Shaping a minibinder against an mRNA interferase

The target was an mRNA interferase, or possibly one domain of it: MVKIAGRVPERGDIIQVQLNPRTGSEQAGYRPAVVISPAAYNQISKLVLICPITNRQKGWPFEVELPTSMKTSGVVLVDQIRTIDCDARKADFVEKAPLEWVDEVLARLEPLVK

The starting design was a 65-residue minibinder with three helices: DIERRFTLVMARVMLYAEKDEEKFEEILEKMAEVFEEMVKNGEIEITEEQLERLIEIKDEFLENQ

Here is the predicted structure of the unmutated complex.
Amino acid sequence: MVKIAGRVPERGDIIQVQLNPRTGSEQAGYRPAVVISPAAYNQISKLVLICPITNRQKGWPFEVELPTSMKTSGVVLVDQIRTIDCDARKADFVEKAPLEWVDEVLARLEPLVK
Amino acid sequence: DIERRFTLVMARVMLYAEKDEEKFEEILEKMAEVFEEMVKNGEIEITEEQLERLIEIKDEFLENQ
């Protein structure tokens, strides 16, 4: 069972997670990300779908800004979606994002996956 | 770039399960084919437990029809 700070990851969770680089340009290190997969998938699969968050935005269409009301700042990099095993990685829960904003992230993701 | 292909299939399954039960079943079948090829070729490390979990996701979806 996948848990972060004693809870199962849920869609909209902002987490801090250790990411290893797969290419030289991908987001790496201990950094924020948004969970987009629902808790049922996370519990059953033990895998979580996340999009990393960065403050180094370029204004591209796959960048989605976080709401200004949140503690976490920056943009979500929807095109850098990854599957992670949270049991194998250092991960911490930060806060929960509004689900209506997560719907915008999902809408930006849809063209990438058809 | 096999892990990215797996990730995009997983994301597609997630999105289609929320919209259309028939497409969810189709995508699960395609995911199983891609997943088996990736494991067979050693292109991604997936534990036997994780494989069983993916099969359980499919079975639960079908049961809730």

All structures and binding outcomes here were computed rather than measured.

The site combined a hydrophobic patch, an exposed strand and a charged rim. The binder's first helix lay across it, with F6 against target L47 and T83, A11 against target V113, and M14 and L15 near target L49 and L109, respectively. Binder R4 and T7 hydrogen-bonded to the target's backbone, while binder E3, E18 and K19 formed salt bridges with target R22, R11 and E110. Each step altered the running best, initially this design.

Step 1, F6->Q with R53->L, was predicted to diminish binding. The variant could not be placed reliably. Polar glutamine probably replaced the ring poorly against target L47 and T83; binder R53, in the third helix, had made no lasting contact.

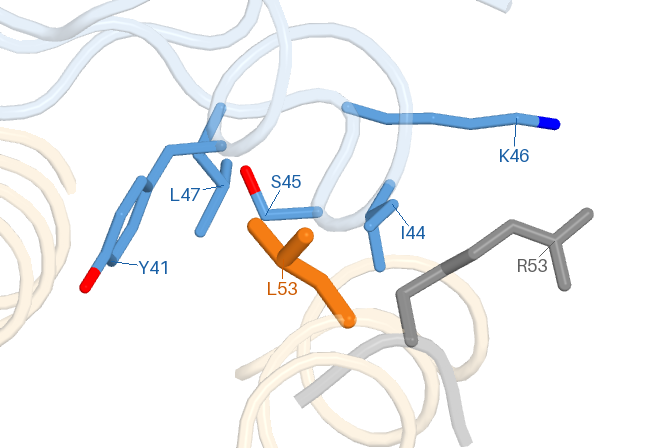
R53->L on the earlier pose, with the old side chain gray, the new one orange and target residues, including I44 and L47, blue. Each close-up shows one of several predicted models, with close polar atoms joined by dashes; the description keeps to bonds found in a majority of the models.

In step 2, R12->V and V13->L, predicted affinity fell. In the first helix, R12 had only grazed target V113 and K114, and V13 had no regular partner. With no trustworthy pose, the contacts left the loss unexplained.

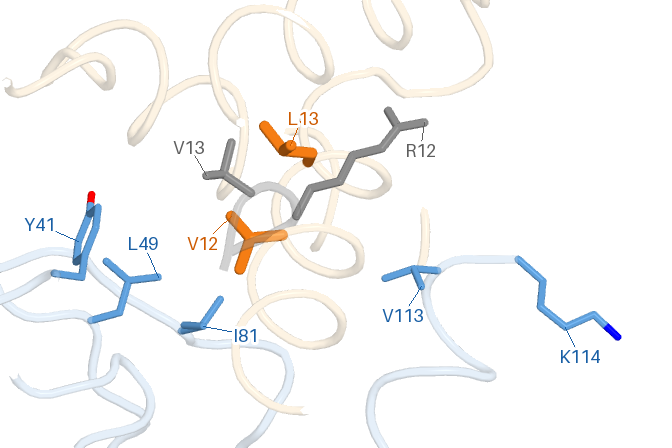
R12->V and V13->L, with target Y41, V113 and K114.

Step 3 paired M10->Q with E18->L, and the modelled interface deteriorated. Its geometry was uncertain, but leucine could not have kept the salt bridge from the binder's loop to target R11. Binder M10 had merely brushed target L49.

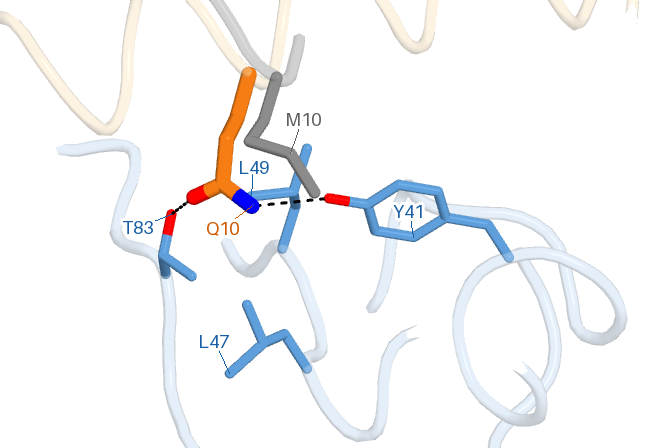
M10->Q, with target Y41, L47 and L49.

Step 4, R12->Q with F24->I, was predicted to bind worse. Binder F24, in the second helix, had lightly touched target Y41. Such marginal contacts at both positions explained little, and no dependable pose emerged.

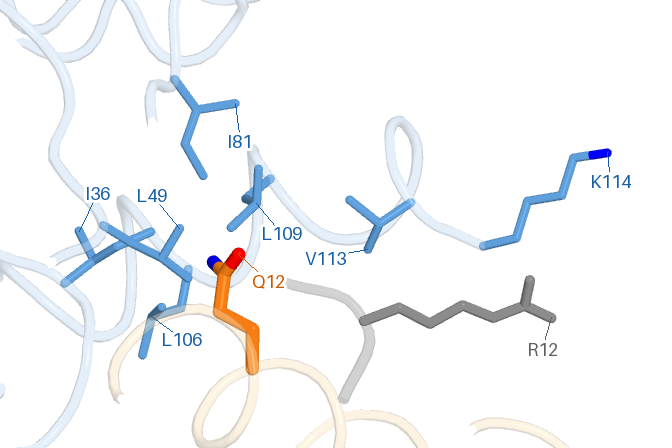
R12->Q on the earlier pose, with target V113 and K114.

With V13->Y and F24->M in step 5, predicted affinity fell. One ring was added and another removed at the fringe of the interface, but the binder's placement was too uncertain to suggest a cause.

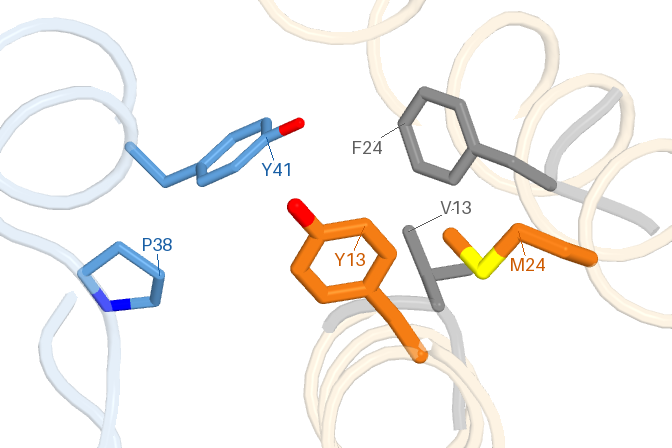
V13->Y and F24->M, with target P38 and Y41.

Step 6, T7->L with R53->V, was predicted to diminish binding. Binder T7 had rested on target I81 and R82 and hydrogen-bonded to both backbone and side chain of T83. Leucine lacks the hydroxyl, a plausible reason why no convincing pose remained.

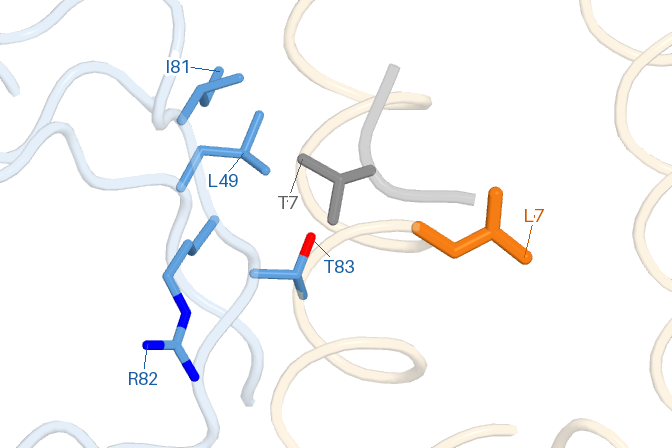
T7->L on the earlier pose, with target I81, R82 and T83.

Step 7 introduced E43->D and E45->G, and the modelled interface improved greatly. Neither loop glutamate had held a contact, but the shorter D43 formed a salt bridge with target R89. G45 stayed free, perhaps helping the loop bend. The pose shifted, bringing binder F24, L28 and K40 onto target P38, A40 and L47, and breaking binder K19's salt bridge. Both substitutions entered the running best, their contributions unseparated.

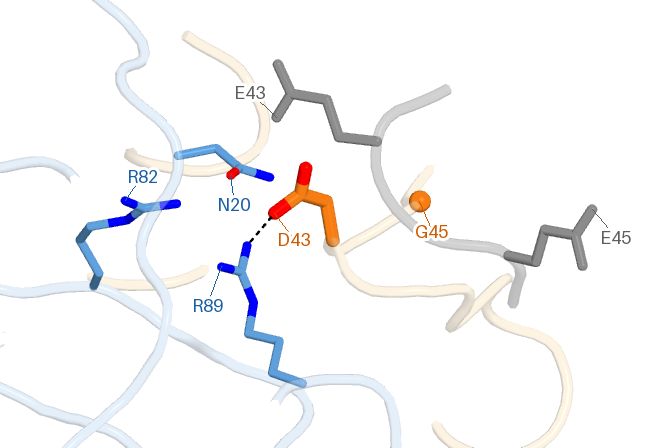
E43->D and E45->G, with the old binder overlaid on the new pose and target N20, R82 and R89.

In step 8, A11->I with F35->Q, predicted affinity fell sharply. Isoleucine filled the target pocket of L49, I81, L109 and V113, which alanine had skimmed, but binder L15 left target L106 and L109. In the second helix, Q35 kept the old ring's contact with target S45 but lost target I44. Crowding or lost hydrophobic packing could have been responsible.

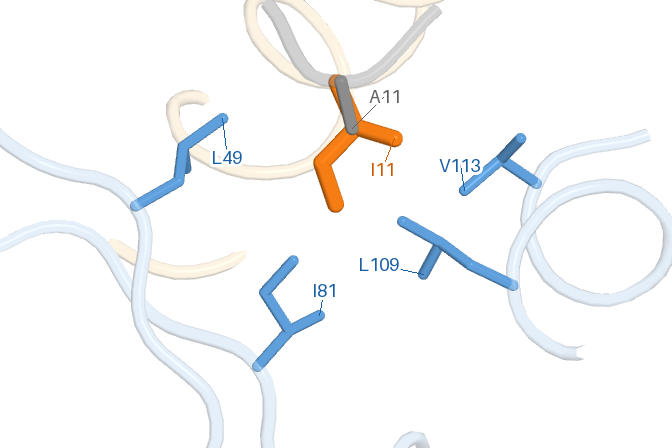
A11->I, with target L49, I81, L109 and V113.

Step 9, E3->Q with F35->Y, was predicted to bind worse. Neutral Q3 still lay against target R22 but gave up the salt bridge. Y35 hydrogen-bonded to the backbone of target S45 and traded target I44 for L47. That bond apparently did not offset the losses.

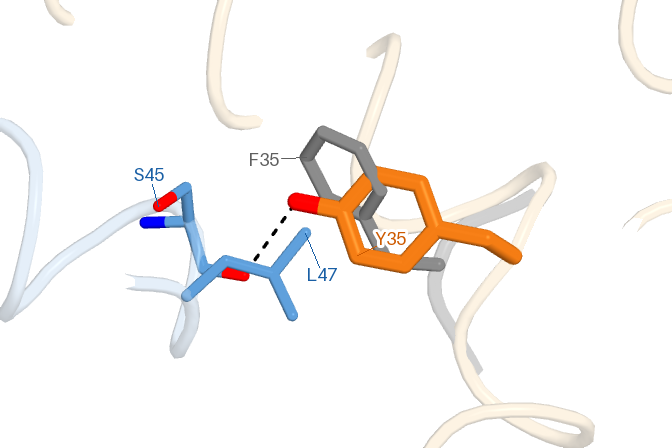
F35->Y, with the old binder overlaid on the new pose and target S45 and L47.

After M10->Y and G42->Y in step 10, the modelled interface deteriorated badly, leaving no reliable pose. Binder M10 had leaned on target Y41, and the backbone of G42 had hydrogen-bonded to target R89. Tyrosine may have crowded the helix or restricted the loop.

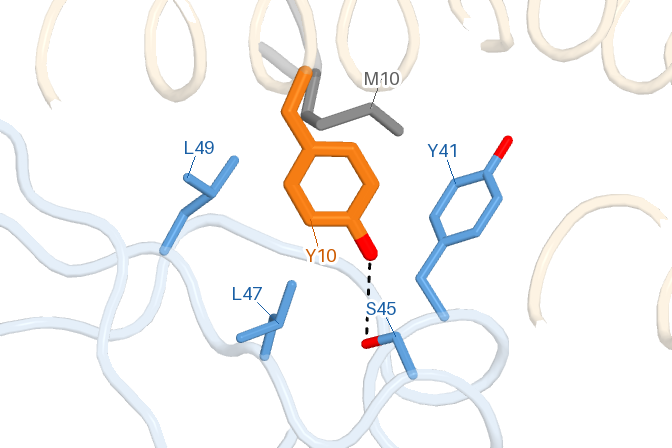
M10->Y, with target Y41, L47 and L49.

Step 11, D1->S with A11->V, was predicted to boost binding. Valine nestled among target L49, I81, L109 and V113, while serine at the binder's tip only grazed target R22, as aspartate had. Binder R4 gained a hydrogen bond to the backbone of target I81, and binder L8 reached target V113. A better-filled pocket seemed the likely cause, though it was not isolated. Both substitutions were carried forward.

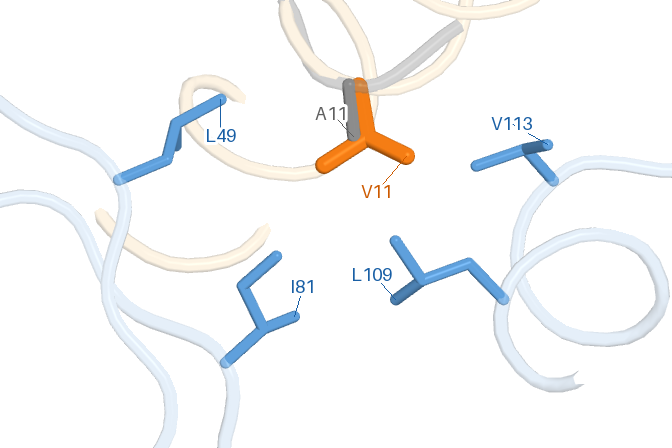
A11->V, with target L49, I81, L109 and V113.

Step 12 combined R4->L and V11->I, and predicted affinity fell steeply. No credible pose remained. Although close to the like-charged target R22, binder R4 had donated hydrogen bonds to the backbone of target D79 and I81, which leucine's side chain cannot do. Isoleucine may also have overfilled the pocket.

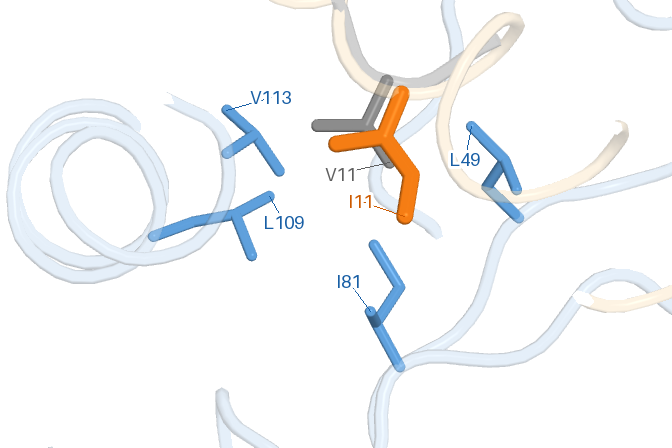
V11->I, with target L49, I81, L109 and V113.

Step 13, F6->I, E25->D and F35->H, was predicted to bind far worse. Binder I6 lost target L47 and T83, H35 scarcely reached target S45, and D25 lost a faint contact with target A40 and I44. Binder T7 also released the backbone of target T83. Both phenylalanines had probably helped seat the binder.

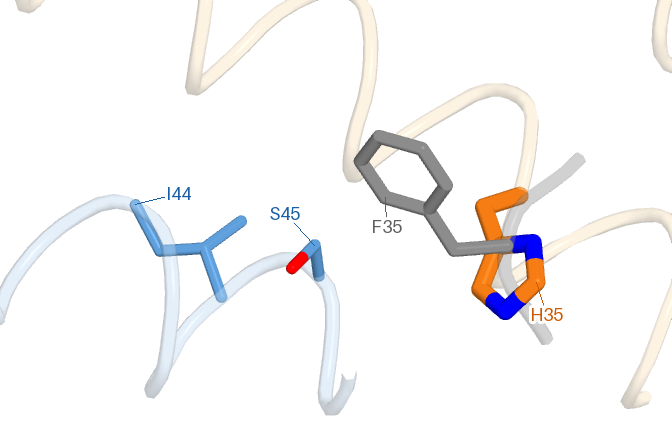
F35->H, with target I44 and S45.

With T7->Q and G42->Q in step 14, the modelled interface deteriorated severely. Binder Q7 retained only target R82, losing the hydrogen bonds to T83, and Q42 lost the bond to target R89. Binder V11 slipped off target L49 and I81, suggesting that the longer Q7 had lifted the helix.

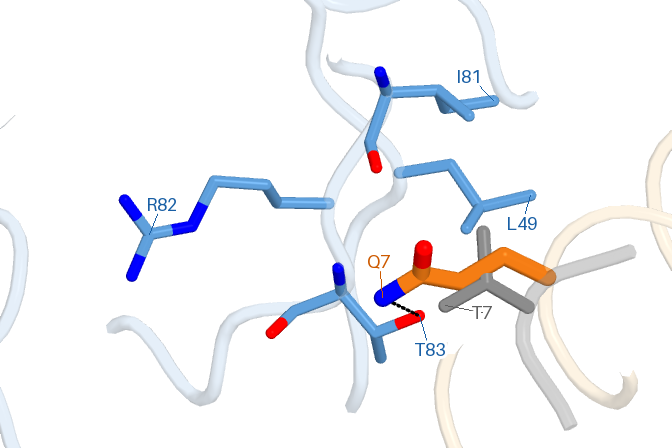
T7->Q, with target I81, R82 and T83.

Step 15, L8->M, Y16->L and K40->I, was predicted to diminish binding. Methionine added target L112 to its contact with V113, but binder Y16's hydrogen bond to target K114 vanished, as did K40's to the backbone of target S45. The extra hydrophobic contact apparently fell short of compensating.

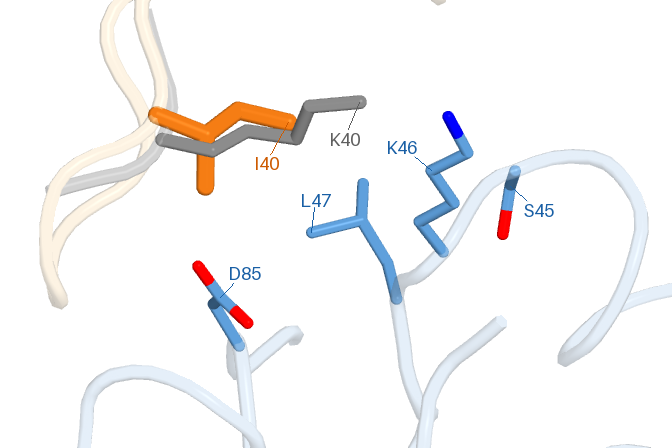
K40->I, with target S45, L47 and D85.

In step 16, E3->L, R4->V and F24->W, predicted affinity fell. Tryptophan covered target Y41 as well as P38. However, the first helix lost its salt bridge to target R22 and its bonds to the backbone of target D79 and I81, probably the greater cost.

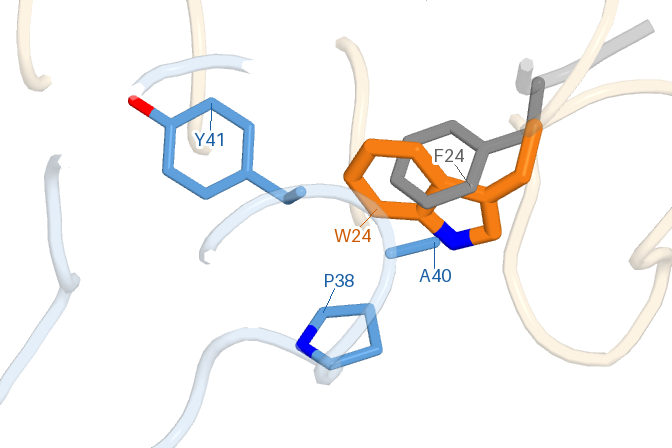
F24->W, with target P38, A40 and Y41.

Step 17, R12->V with F35->T, was predicted to bind much worse. Valine still touched target V113 but lacked arginine's hydrogen bond to its backbone. Threonine met target L47 instead of S45, and binder K40 lost both. A small polar residue seemed a poor replacement for the ring.

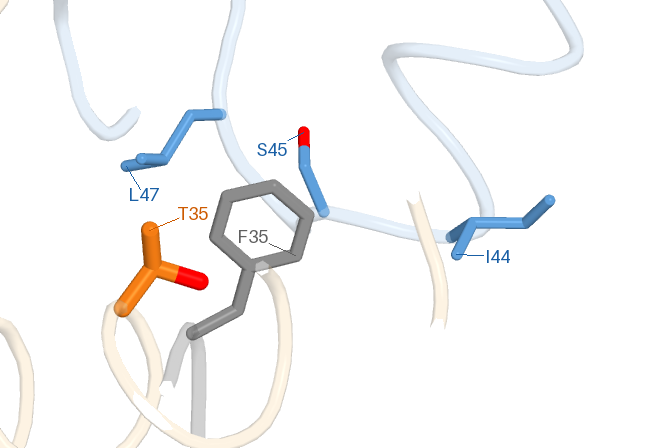
F35->T, with target I44, S45 and L47.

Step 18 brought F24->L, E25->V and K58->I, and predicted affinity rose. Binder V25 settled against target I44, plausibly suiting that hydrophobic surface better than glutamate. L24 touched target P38 more lightly than the ring had, and I58, in the third helix, stayed uninvolved. Binder E21 and I44 gained target A40 and I84, although binder R12 and K40 lost their hydrogen bonds to the target's backbone. All three substitutions were kept, with the credit shared.

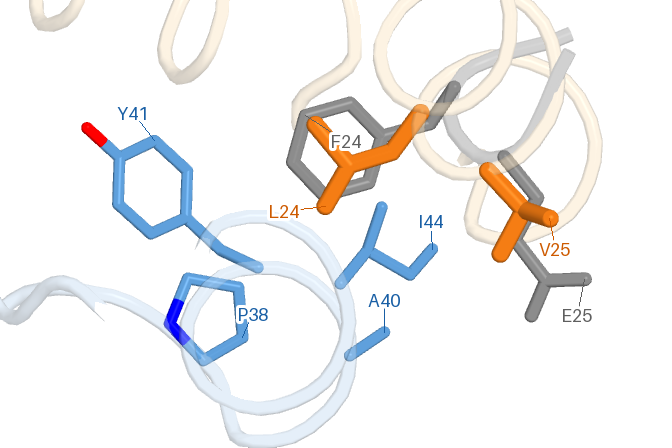
F24->L and E25->V, with target P38, A40 and I44.

The best design overall carried D1->S, A11->V, F24->L, E25->V, E43->D, E45->G and K58->I. Its interface was confidently modelled, and it was predicted to bind far better than the start: SIERRFTLVMVRVMLYAEKDEEKLVEILEKMAEVFEEMVKNGDIGITEEQLERLIEIIDEFLENQ

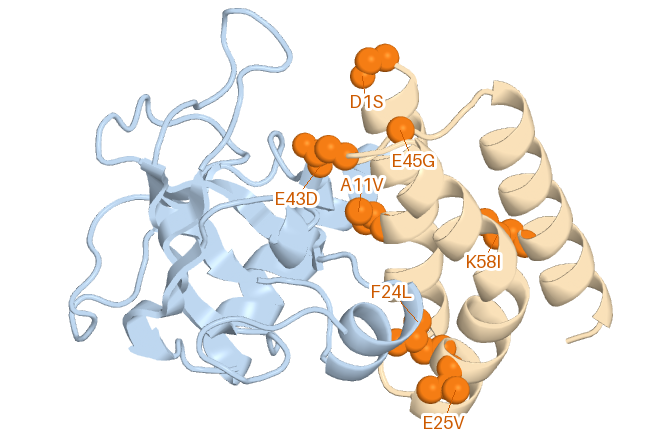
The final complex, with the target pale blue, the binder pale orange and side chains that differ from the start as orange spheres.

Because substitutions always came in groups, the lessons for single positions remained inferences. Along the binder's first helix, the predictions favored an acid at position 3 for target R22, arginine at 4 and threonine at 7 for the target backbone from D79 to T83, and phenylalanine at 6 over target L47. The hydrophobic patch appeared to suit a medium-sized valine at binder position 11, flanked by M10, M14 and L15, with binder E18 pairing with target R11.

Elsewhere, the predictions favored valine at 25 and phenylalanine at 35 against target I44 and S45, and a loop with glycines at 42 and 45 presenting aspartate at 43 to target R89. They argued against extra bulk at 7, 10 and 42, going beyond valine to isoleucine at 11, polar replacements for the phenylalanines at 6 and 35, and giving up the polar anchors at 3, 4 and 7 for hydrophobic side chains.